User: The target is an Asp23/Gls24 family envelope stress response protein from Chloroflexota.

Target sequence: MDGGGDLGEYQEIPAVGRITVDTDVLRTIARMTALAVPGVVRMTPPLGLQRILGMEDGVDVTVRDGRVWVELYVVVEAGRNLLALGRQIQAEVTRAISDIVGMPVEAVNVHIEDVVSPSQG

Starting binder: MKKAPIDSIKITKKGKGGKYEVEVTVIFLGTKDKPPQTLTFRFKEDSEEKLQKAIKLAEQIIKEVEEENQ

The two are predicted to dock like this:
Amino acid sequence: MDGGGDLGEYQEIPAVGRITVDTDVLRTIARMTALAVPGVVRMTPPLGLQRILGMEDGVDVTVRDGRVWVELYVVVEAGRNLLALGRQIQAEVTRAISDIVGMPVEAVNVHIEDVVSPSQG
Amino acid sequence: MKKAPIDSIKITKKGKGGKYEVEVTVIFLGTKDKPPQTLTFRFKEDSEEKLQKAIKLAEQIIKEVEEENQ
């Protein structure tokens, strides 16, 4: 069940079938999980300088030697315990990737790029 | 702060034009079963008054870390 792909995350299950894990699938799992955390308002893609990293939807997933690194860029609500919110995002994304894909998650790094009031607009 | 210490707080004035960036990095050192993880708060402000508000948010994060370690 190694990540035998050289351009992305590929996993094959011998003799039972083939499962190919596209990094876009990992990014979708991470994004949807992060957005489901109460207090997360939206993803926020960084502009400009990071175009090579493919962070258009505010999620960067790197797979190396079968291990997963996730970078998340989010905007969150004011008035919440920001530390706990960030930890919850980390924990839930780690669990989602580990449970769905079965790959070890080395890190989920969360970048809170803005704090906004949901009622003040 | 026994389990998830704050590793660094950086306040950076980004050149001319009045742009400021407050960055708080919290590093959870992890355990033998969990790798370390990083939580970064980045607030970009365009005035010194707004910078002070960002600093207060950074102080709030520090307080929350201290409360978590109780």

Model: All structures and binding effects discussed here are computed predictions, not measurements.

User: The starting binder, our template, has no reliable pose to show contacts. Is the candidate with Leu39Phe+Arg42Lys, on its third strand, predicted to bind less or more avidly?

Model: Less avidly, by prediction, so the template stays. This candidate has no reliable pose either, so contacts cannot explain the loss.

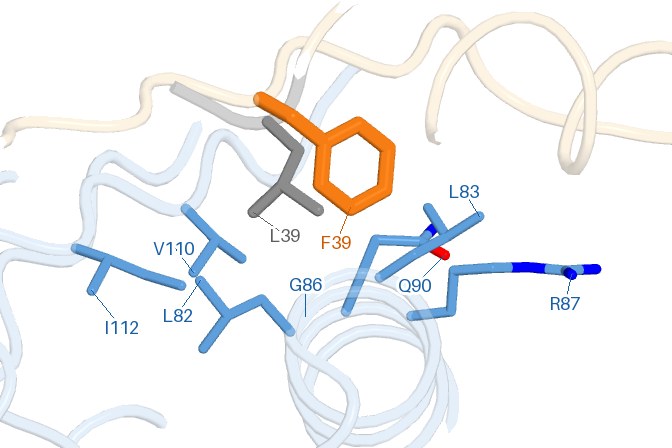
Binder swap Leu39Phe is shown with the old side chain gray, the new one orange, and target residues including Leu83 and Val110 blue. These views use one predicted model apiece and draw its polar contacts as dashes; the text counts only contacts that most of the models share.

User: Is predicted binding diminished by Phe28Ser+Lys44His, on the second and third strands, where the old contacts are also unknown?

Model: No, predicted binding is about the same, and the template stays. Ser28 only grazes target Arg87, and His44 target Glu113, probably too lightly to matter.

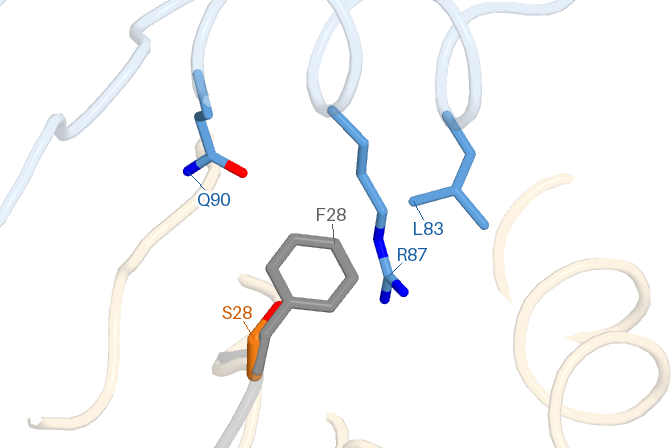
Phe28Ser is shown with target Leu83, Arg87 and Gln90.

User: Up, down or flat: how does Lys34Gln+Gln37Ser affect modelled binding? These sit in a loop and the third strand, with no established contacts.

Model: Up, in the prediction, and this becomes the template. The binder now has a credible pose, with Gln34 brushing target Thr94 and Ser37 brushing target Gln90, Ala107, Val108 and Asn109. The smaller serine may let the two proteins' strands approach, though neither swap is tested alone.

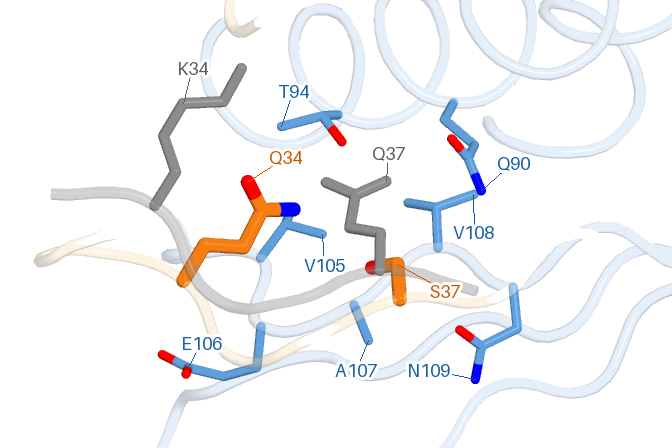
Gln37Ser and Lys34Gln are shown with target Gln90, Thr94 and Val105 through Asn109.

User: Binder Leu39 rests against target Leu83, Gly86, Val110 and Ile112, and Val65, on the binder's helix, against Leu83. Is Leu39His+Val65Trp expected to bind less or more avidly?

Model: Far less avidly, as modelled, and the pose becomes uncertain. Polar histidine and bulky tryptophan could each disrupt this hydrophobic patch.

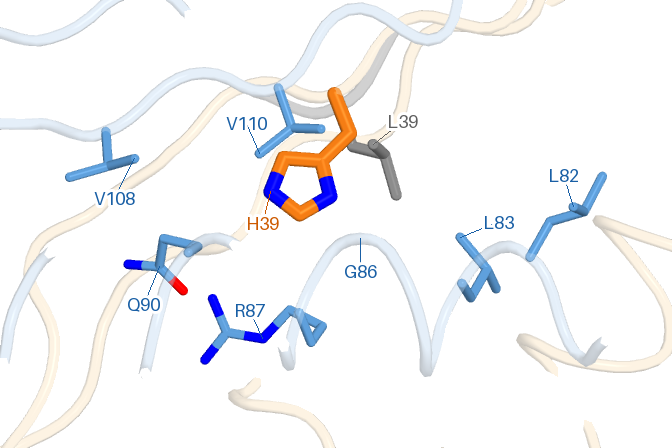
Leu39His is shown with target Leu83, Gly86 and Val110.

User: On the binder's helix, Ile61 touches target Leu82, while Glu64 lies against target Asn81, Leu82 and Leu83, hydrogen bonding to both leucines' backbone. Does Ile61Tyr+Glu64Thr diminish computed binding?

Model: Yes, predicted binding is diminished. Tyr61 meets target Asn81 and Leu82, but Thr64 makes no lasting contact, and packing on target Leu47 and Val115 is lost elsewhere. Threonine is probably too short to reach the backbone that glutamate holds.

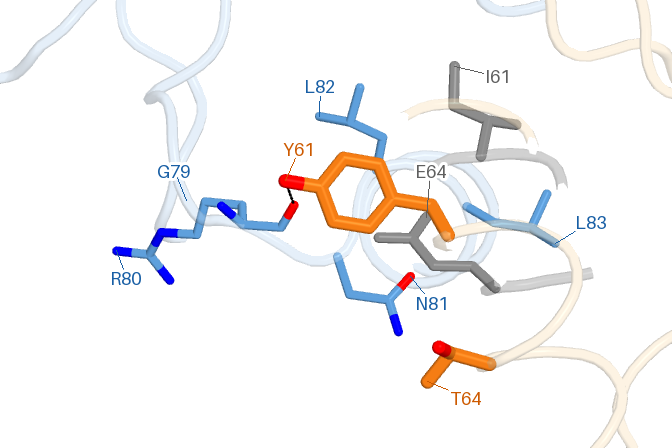
Ile61Tyr and Glu64Thr are shown with target Asn81, Leu82 and Leu83.

User: Up, down or flat for Leu39Phe+Phe41Ile+Glu64Gln? Binder Leu39 and Glu64 have the contacts just described, and third-strand Phe41 leans on target Leu82 and Ile112.

Model: Sharply down, by prediction, with no dependable pose. Reshaping two hydrophobic side chains and removing a charge may each contribute.

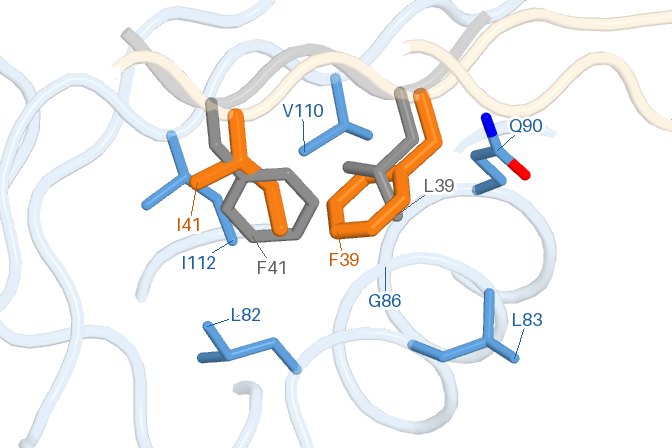
Leu39Phe and Phe41Ile are shown with target Leu82, Leu83, Val110 and Ile112.

User: Binder loop residue Lys3 grazes target Arg87, and Phe41 touches target Leu82 and Ile112. Is Lys3Met+Phe41Tyr predicted to bind less or more avidly?

Model: Far less avidly, as computed, and the binder cannot be placed reliably. Tyrosine's hydroxyl may be costly among nonpolar side chains, although Lys3Met cannot be cleared.

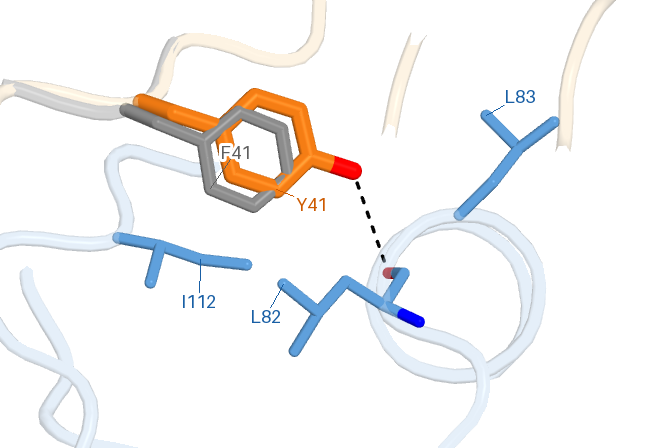
Phe41Tyr is shown with target Leu82, Leu83 and Ile112.

User: Is modelled binding diminished by Ile6Met+Leu39Val? Binder loop residue Ile6 touches target Leu83, part of the patch under Leu39.

Model: Yes, predicted binding is greatly diminished, and no clear pose remains. Shorter valine may leave the patch underfilled, though methionine could also interfere.

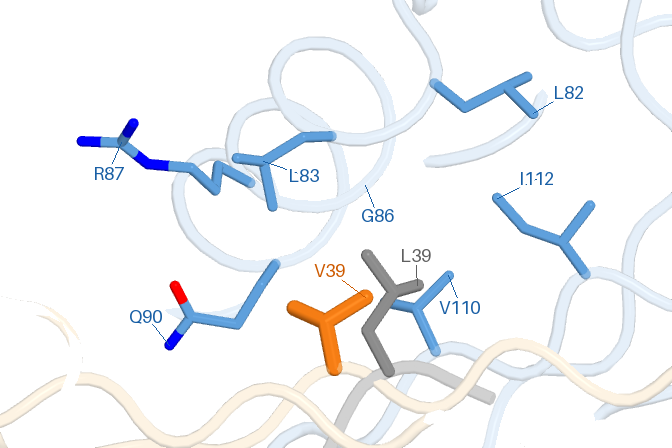
Leu39Val is shown with target Leu83, Gly86, Val110 and Ile112.

User: Binder loop residue Ala4 hydrogen bonds through its backbone to target Arg87, and Lys44 rests on target Leu47. Up, down or flat for Ala4Pro+Lys44Arg?

Model: Up, as computed, giving a new template. Pro4 keeps the backbone bond, and Arg44 forms a salt bridge with target Glu113. That charge pair is a plausible reason, though proline may also stiffen the loop.

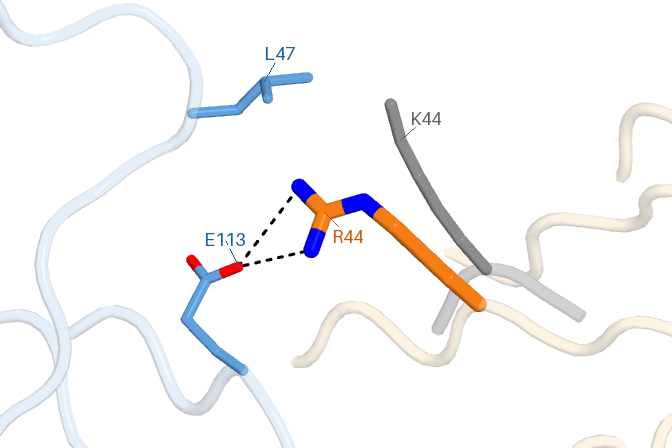
Lys44Arg is shown with target Leu47 and Glu113.

User: Binder Ile61 still touches target Leu82, and Glu64 still holds the backbone of target Leu82 and Leu83. Is Ile61Val+Glu64Tyr expected to bind less or more avidly?

Model: Far less avidly, by prediction, without a trustworthy pose. Losing glutamate is the likelier cause, since a carboxylate suits the exposed backbone amides at the start of a helix.

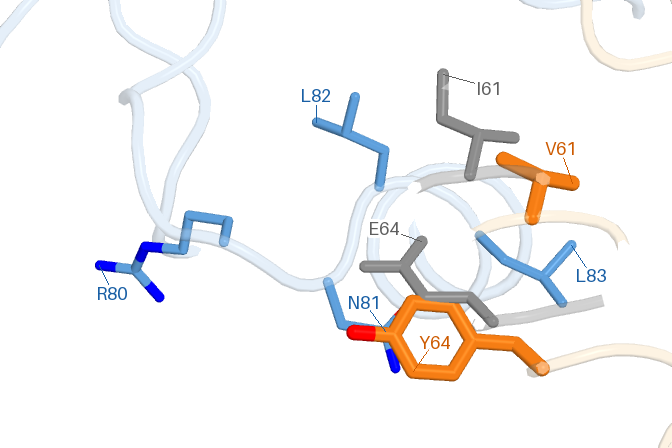
Glu64Tyr and Ile61Val are shown with target Arg80 through Leu83.

User: Does Lys2Glu+Gly17Asp diminish computed binding? Both are binder loop positions without lasting target contact.

Model: No, predicted binding is enhanced, and the template takes both swaps. Neither new residue holds the target, but binder Gln34 gains packing on target Ala91, and binder Pro35 on target Val105 and Ala107. The benefit seems indirect, and its cause is unclear.

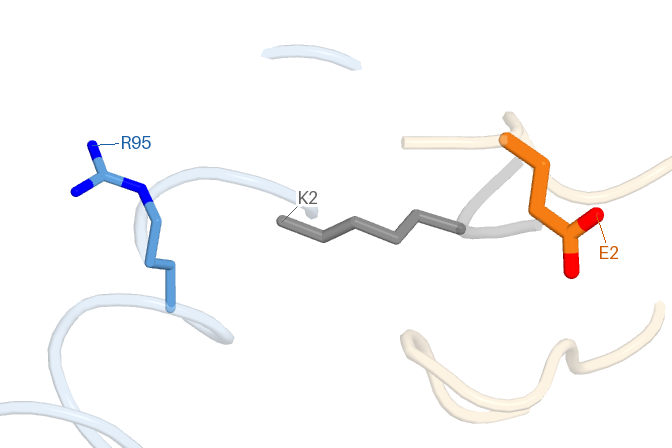
Lys2Glu is shown with target Arg95.

User: Binder Phe28 lies against target Leu83, Arg87 and Gln90, while Leu51, on the binder's helix, has no stable contact. Up, down or flat for Phe28Leu+Leu51Tyr?

Model: Up, in the prediction, and both swaps carry forward. Leu28 only skims target Arg87 and Gln90, and Tyr51 stays off the interface. Binder Gln34 and Ser37 gain hydrogen bonds to Gln90, while binder Thr38 loses bonds to Gln90 and target Asn109, and binder Val26 leaves Leu83. Removing the ring may free Gln90 to change partners.

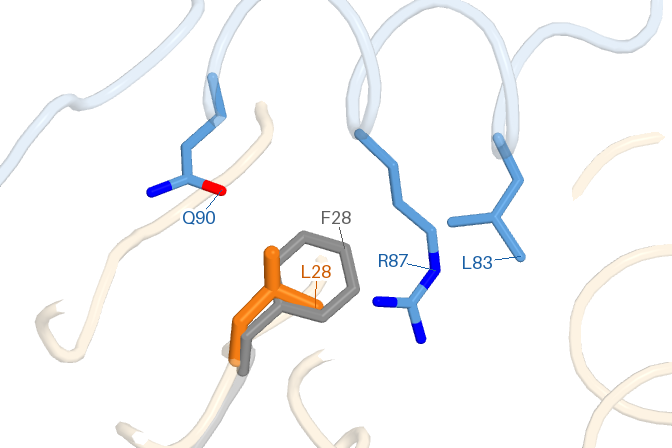
Phe28Leu is shown with target Leu83, Arg87 and Gln90.

User: Is Pro4Gln+Thr38Asn+Leu39Asp predicted to bind less or more avidly? Through their backbones, Pro4 bonds to target Arg87 and third-strand Thr38 to target Asn109 and Val110. Leu39 covers target Gly86, Arg87 and Val110.

Model: Far less avidly, as modelled. Gln4 keeps its bond, but Asn38 loses the pairing with Val110, and Asp39 trades packing for a hydrogen bond to target Gln90. A charge in this hydrophobic site probably unsettles the paired strands.

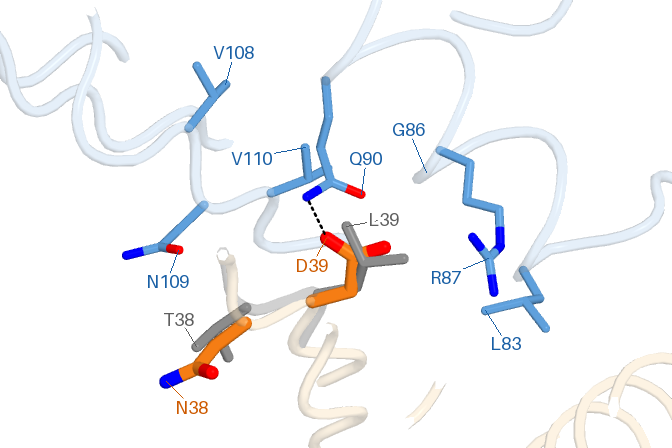
Leu39Asp and Thr38Asn are shown with target Gly86, Gln90, Asn109 and Val110.

User: Is modelled binding diminished by Ser37Gln+Thr40Ile+Arg44Pro, all on the third strand? Ser37 bonds to target Gln90 and the Val108 backbone. Thr40 pairs with target Val110 and Ile112 and touches His111, while Arg44 meets target Leu47 and Glu113.

Model: Yes, greatly, by prediction. Ile40 keeps its contacts, but Gln37 loses the Val108 bond, Pro44 loses the salt bridge, and the binder's loop leaves target Ala91, Val105 and Ala107. The longer glutamine and the missing charge are both plausible causes.

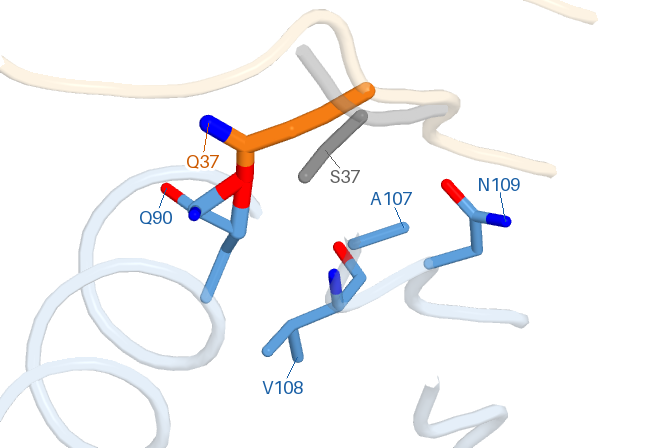
Ser37Gln is shown with target Gln90, Ala107, Val108 and Asn109.

User: Up, down or flat for Arg44Glu+Glu64Gln? Arg44 bridges to target Glu113, and Glu64 bonds to the backbone of target Leu82 and Leu83.

Model: Down, as computed. Glu44 loses the bridge and only brushes target Leu47, while Gln64 keeps the Leu83 bond but not the Leu82 one. Repulsion from Glu113 and a poorer hold on the backbone may both count.

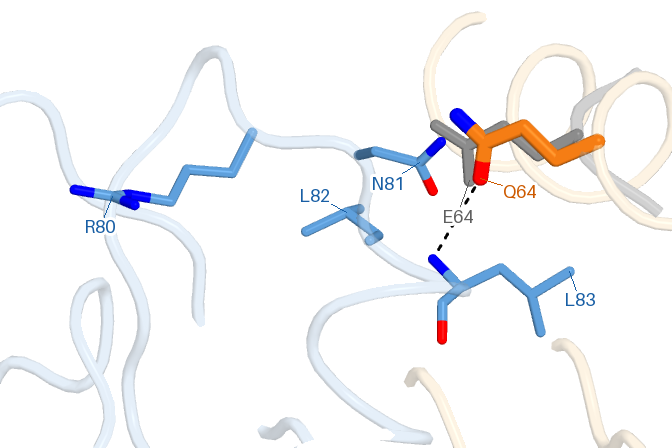
Glu64Gln is shown with target Arg80 through Leu83.

User: With binder Thr40 paired to the target strand and Glu64 holding that same backbone, is Thr40Ile+Glu64Val expected to bind less or more avidly?

Model: Less avidly, by prediction. Ile40 preserves the pairing, and Val64 touches target Asn81 and Leu83. Valine's side chain cannot hydrogen bond, which likely explains the decline.

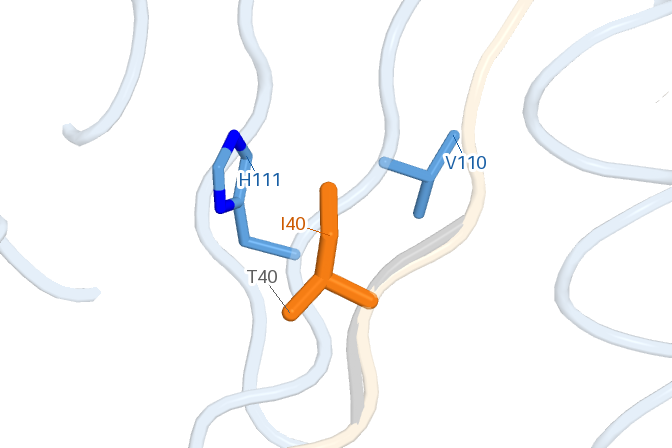
Thr40Ile is shown with target Val110 and His111.

User: Does Ile9Val+Ile11Met+Ile61Val diminish computed binding? Ile9 and Ile11, on the binder's first strand, lack lasting contacts, while Ile61 touches target Leu82.

Model: No, predicted binding is enhanced, and this becomes the template. Val61 still meets Leu82, Val9 and Met11 stay off the interface, and binder Phe43 gains contact with target Asp114. The binder may repack subtly, but no single swap can be credited.

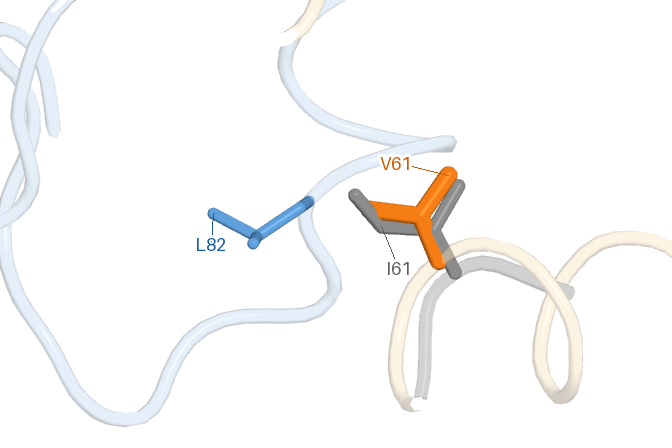
Ile61Val is shown with target Leu82.

User: Binder Ile6 now grazes target Leu83 and Arg87, and Thr40 still pairs with target Val110 and Ile112. Up, down or flat for Ile6Ser+Thr40Met?

Model: Far down, by prediction. Met40 keeps the pairing, but Ser6 falls out of contact. Binder Lys3 and Pro4 release target Arg87, which gains a salt bridge with binder Asp7. Isoleucine may brace that loop, though methionine could share the blame.

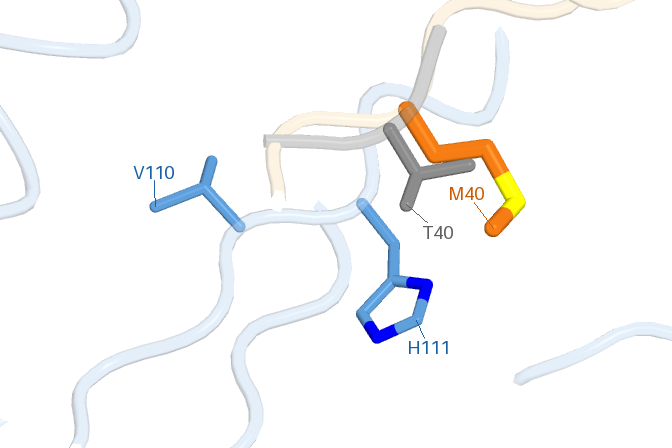
Thr40Met is shown with target Val110 and His111.

User: Is Gly15Lys+Leu28Phe+Tyr51Arg predicted to bind less or more avidly? First-strand Gly15 and helical Tyr51 have no stable contacts, and Leu28 skims target Arg87 and Gln90.

Model: Far less avidly, as modelled. Lys15 and Arg51 stay off the interface. Phe28 again lies against target Leu83, Arg87 and Gln90, but the binder's Gln34 and Pro35 lose contacts with target Gln90, Ala91 and Val105. The ring may disturb that loop, though the other swaps could affect the fold.

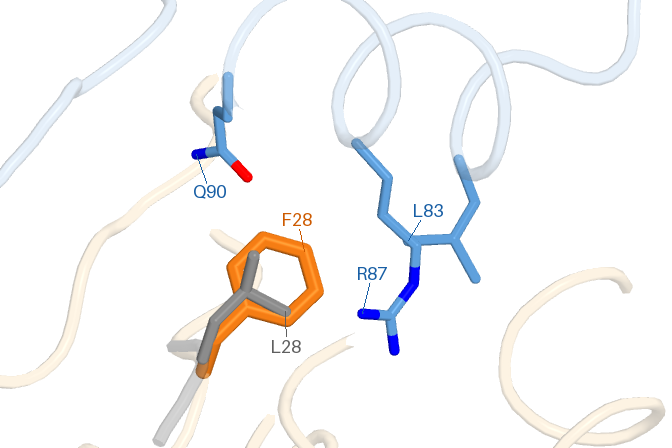
Leu28Phe is shown with target Leu83, Arg87 and Gln90.

User: Which candidate is best overall?

Model: The template carrying Lys2Glu+Ala4Pro+Ile9Val+Ile11Met+Gly17Asp+Phe28Leu+Lys34Gln+Gln37Ser+Lys44Arg+Leu51Tyr+Ile61Val. It has a confidently modelled interface and is predicted to bind far better than the start.

Its sequence is: MEKPPIDSVKMTKKGKDGKYEVEVTVILLGTKDQPPSTLTFRFREDSEEKYQKAIKLAEQVIKEVEEENQ

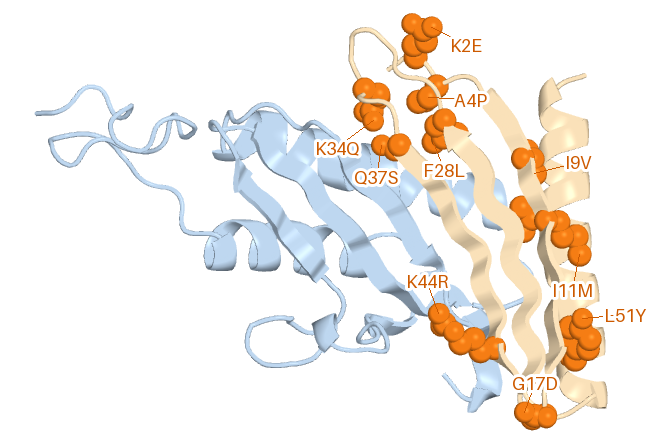
The whole final complex is shown with the target pale blue, the binder pale orange, and side chains that differ from the start as orange spheres.

User: What does this target want from a binder?

Model: The predictions favor a strand whose backbone, at binder positions 38, 40 and 42, pairs with target Val110 and Ile112. Beside it, hydrophobic binder residues Leu39, Phe41, Val61 and Val65 cover the patch around target Leu82, Leu83, Val110 and Ile112.

Around that core, they favor glutamate at 64 for the backbone of target Leu82 and Leu83, arginine at 44 for target Glu113, and glutamine at 34 with a small serine at 37 for target Gln90. Leucine at 28 and isoleucine at 6 also belong to the best candidate, despite their light contacts.

They argue against replacing binder Leu39, Phe41 or Glu64, lengthening residue 37, restoring the ring at 28, or putting proline or an acid at 44. Because the swaps come in groups, each of these preferences is an inference.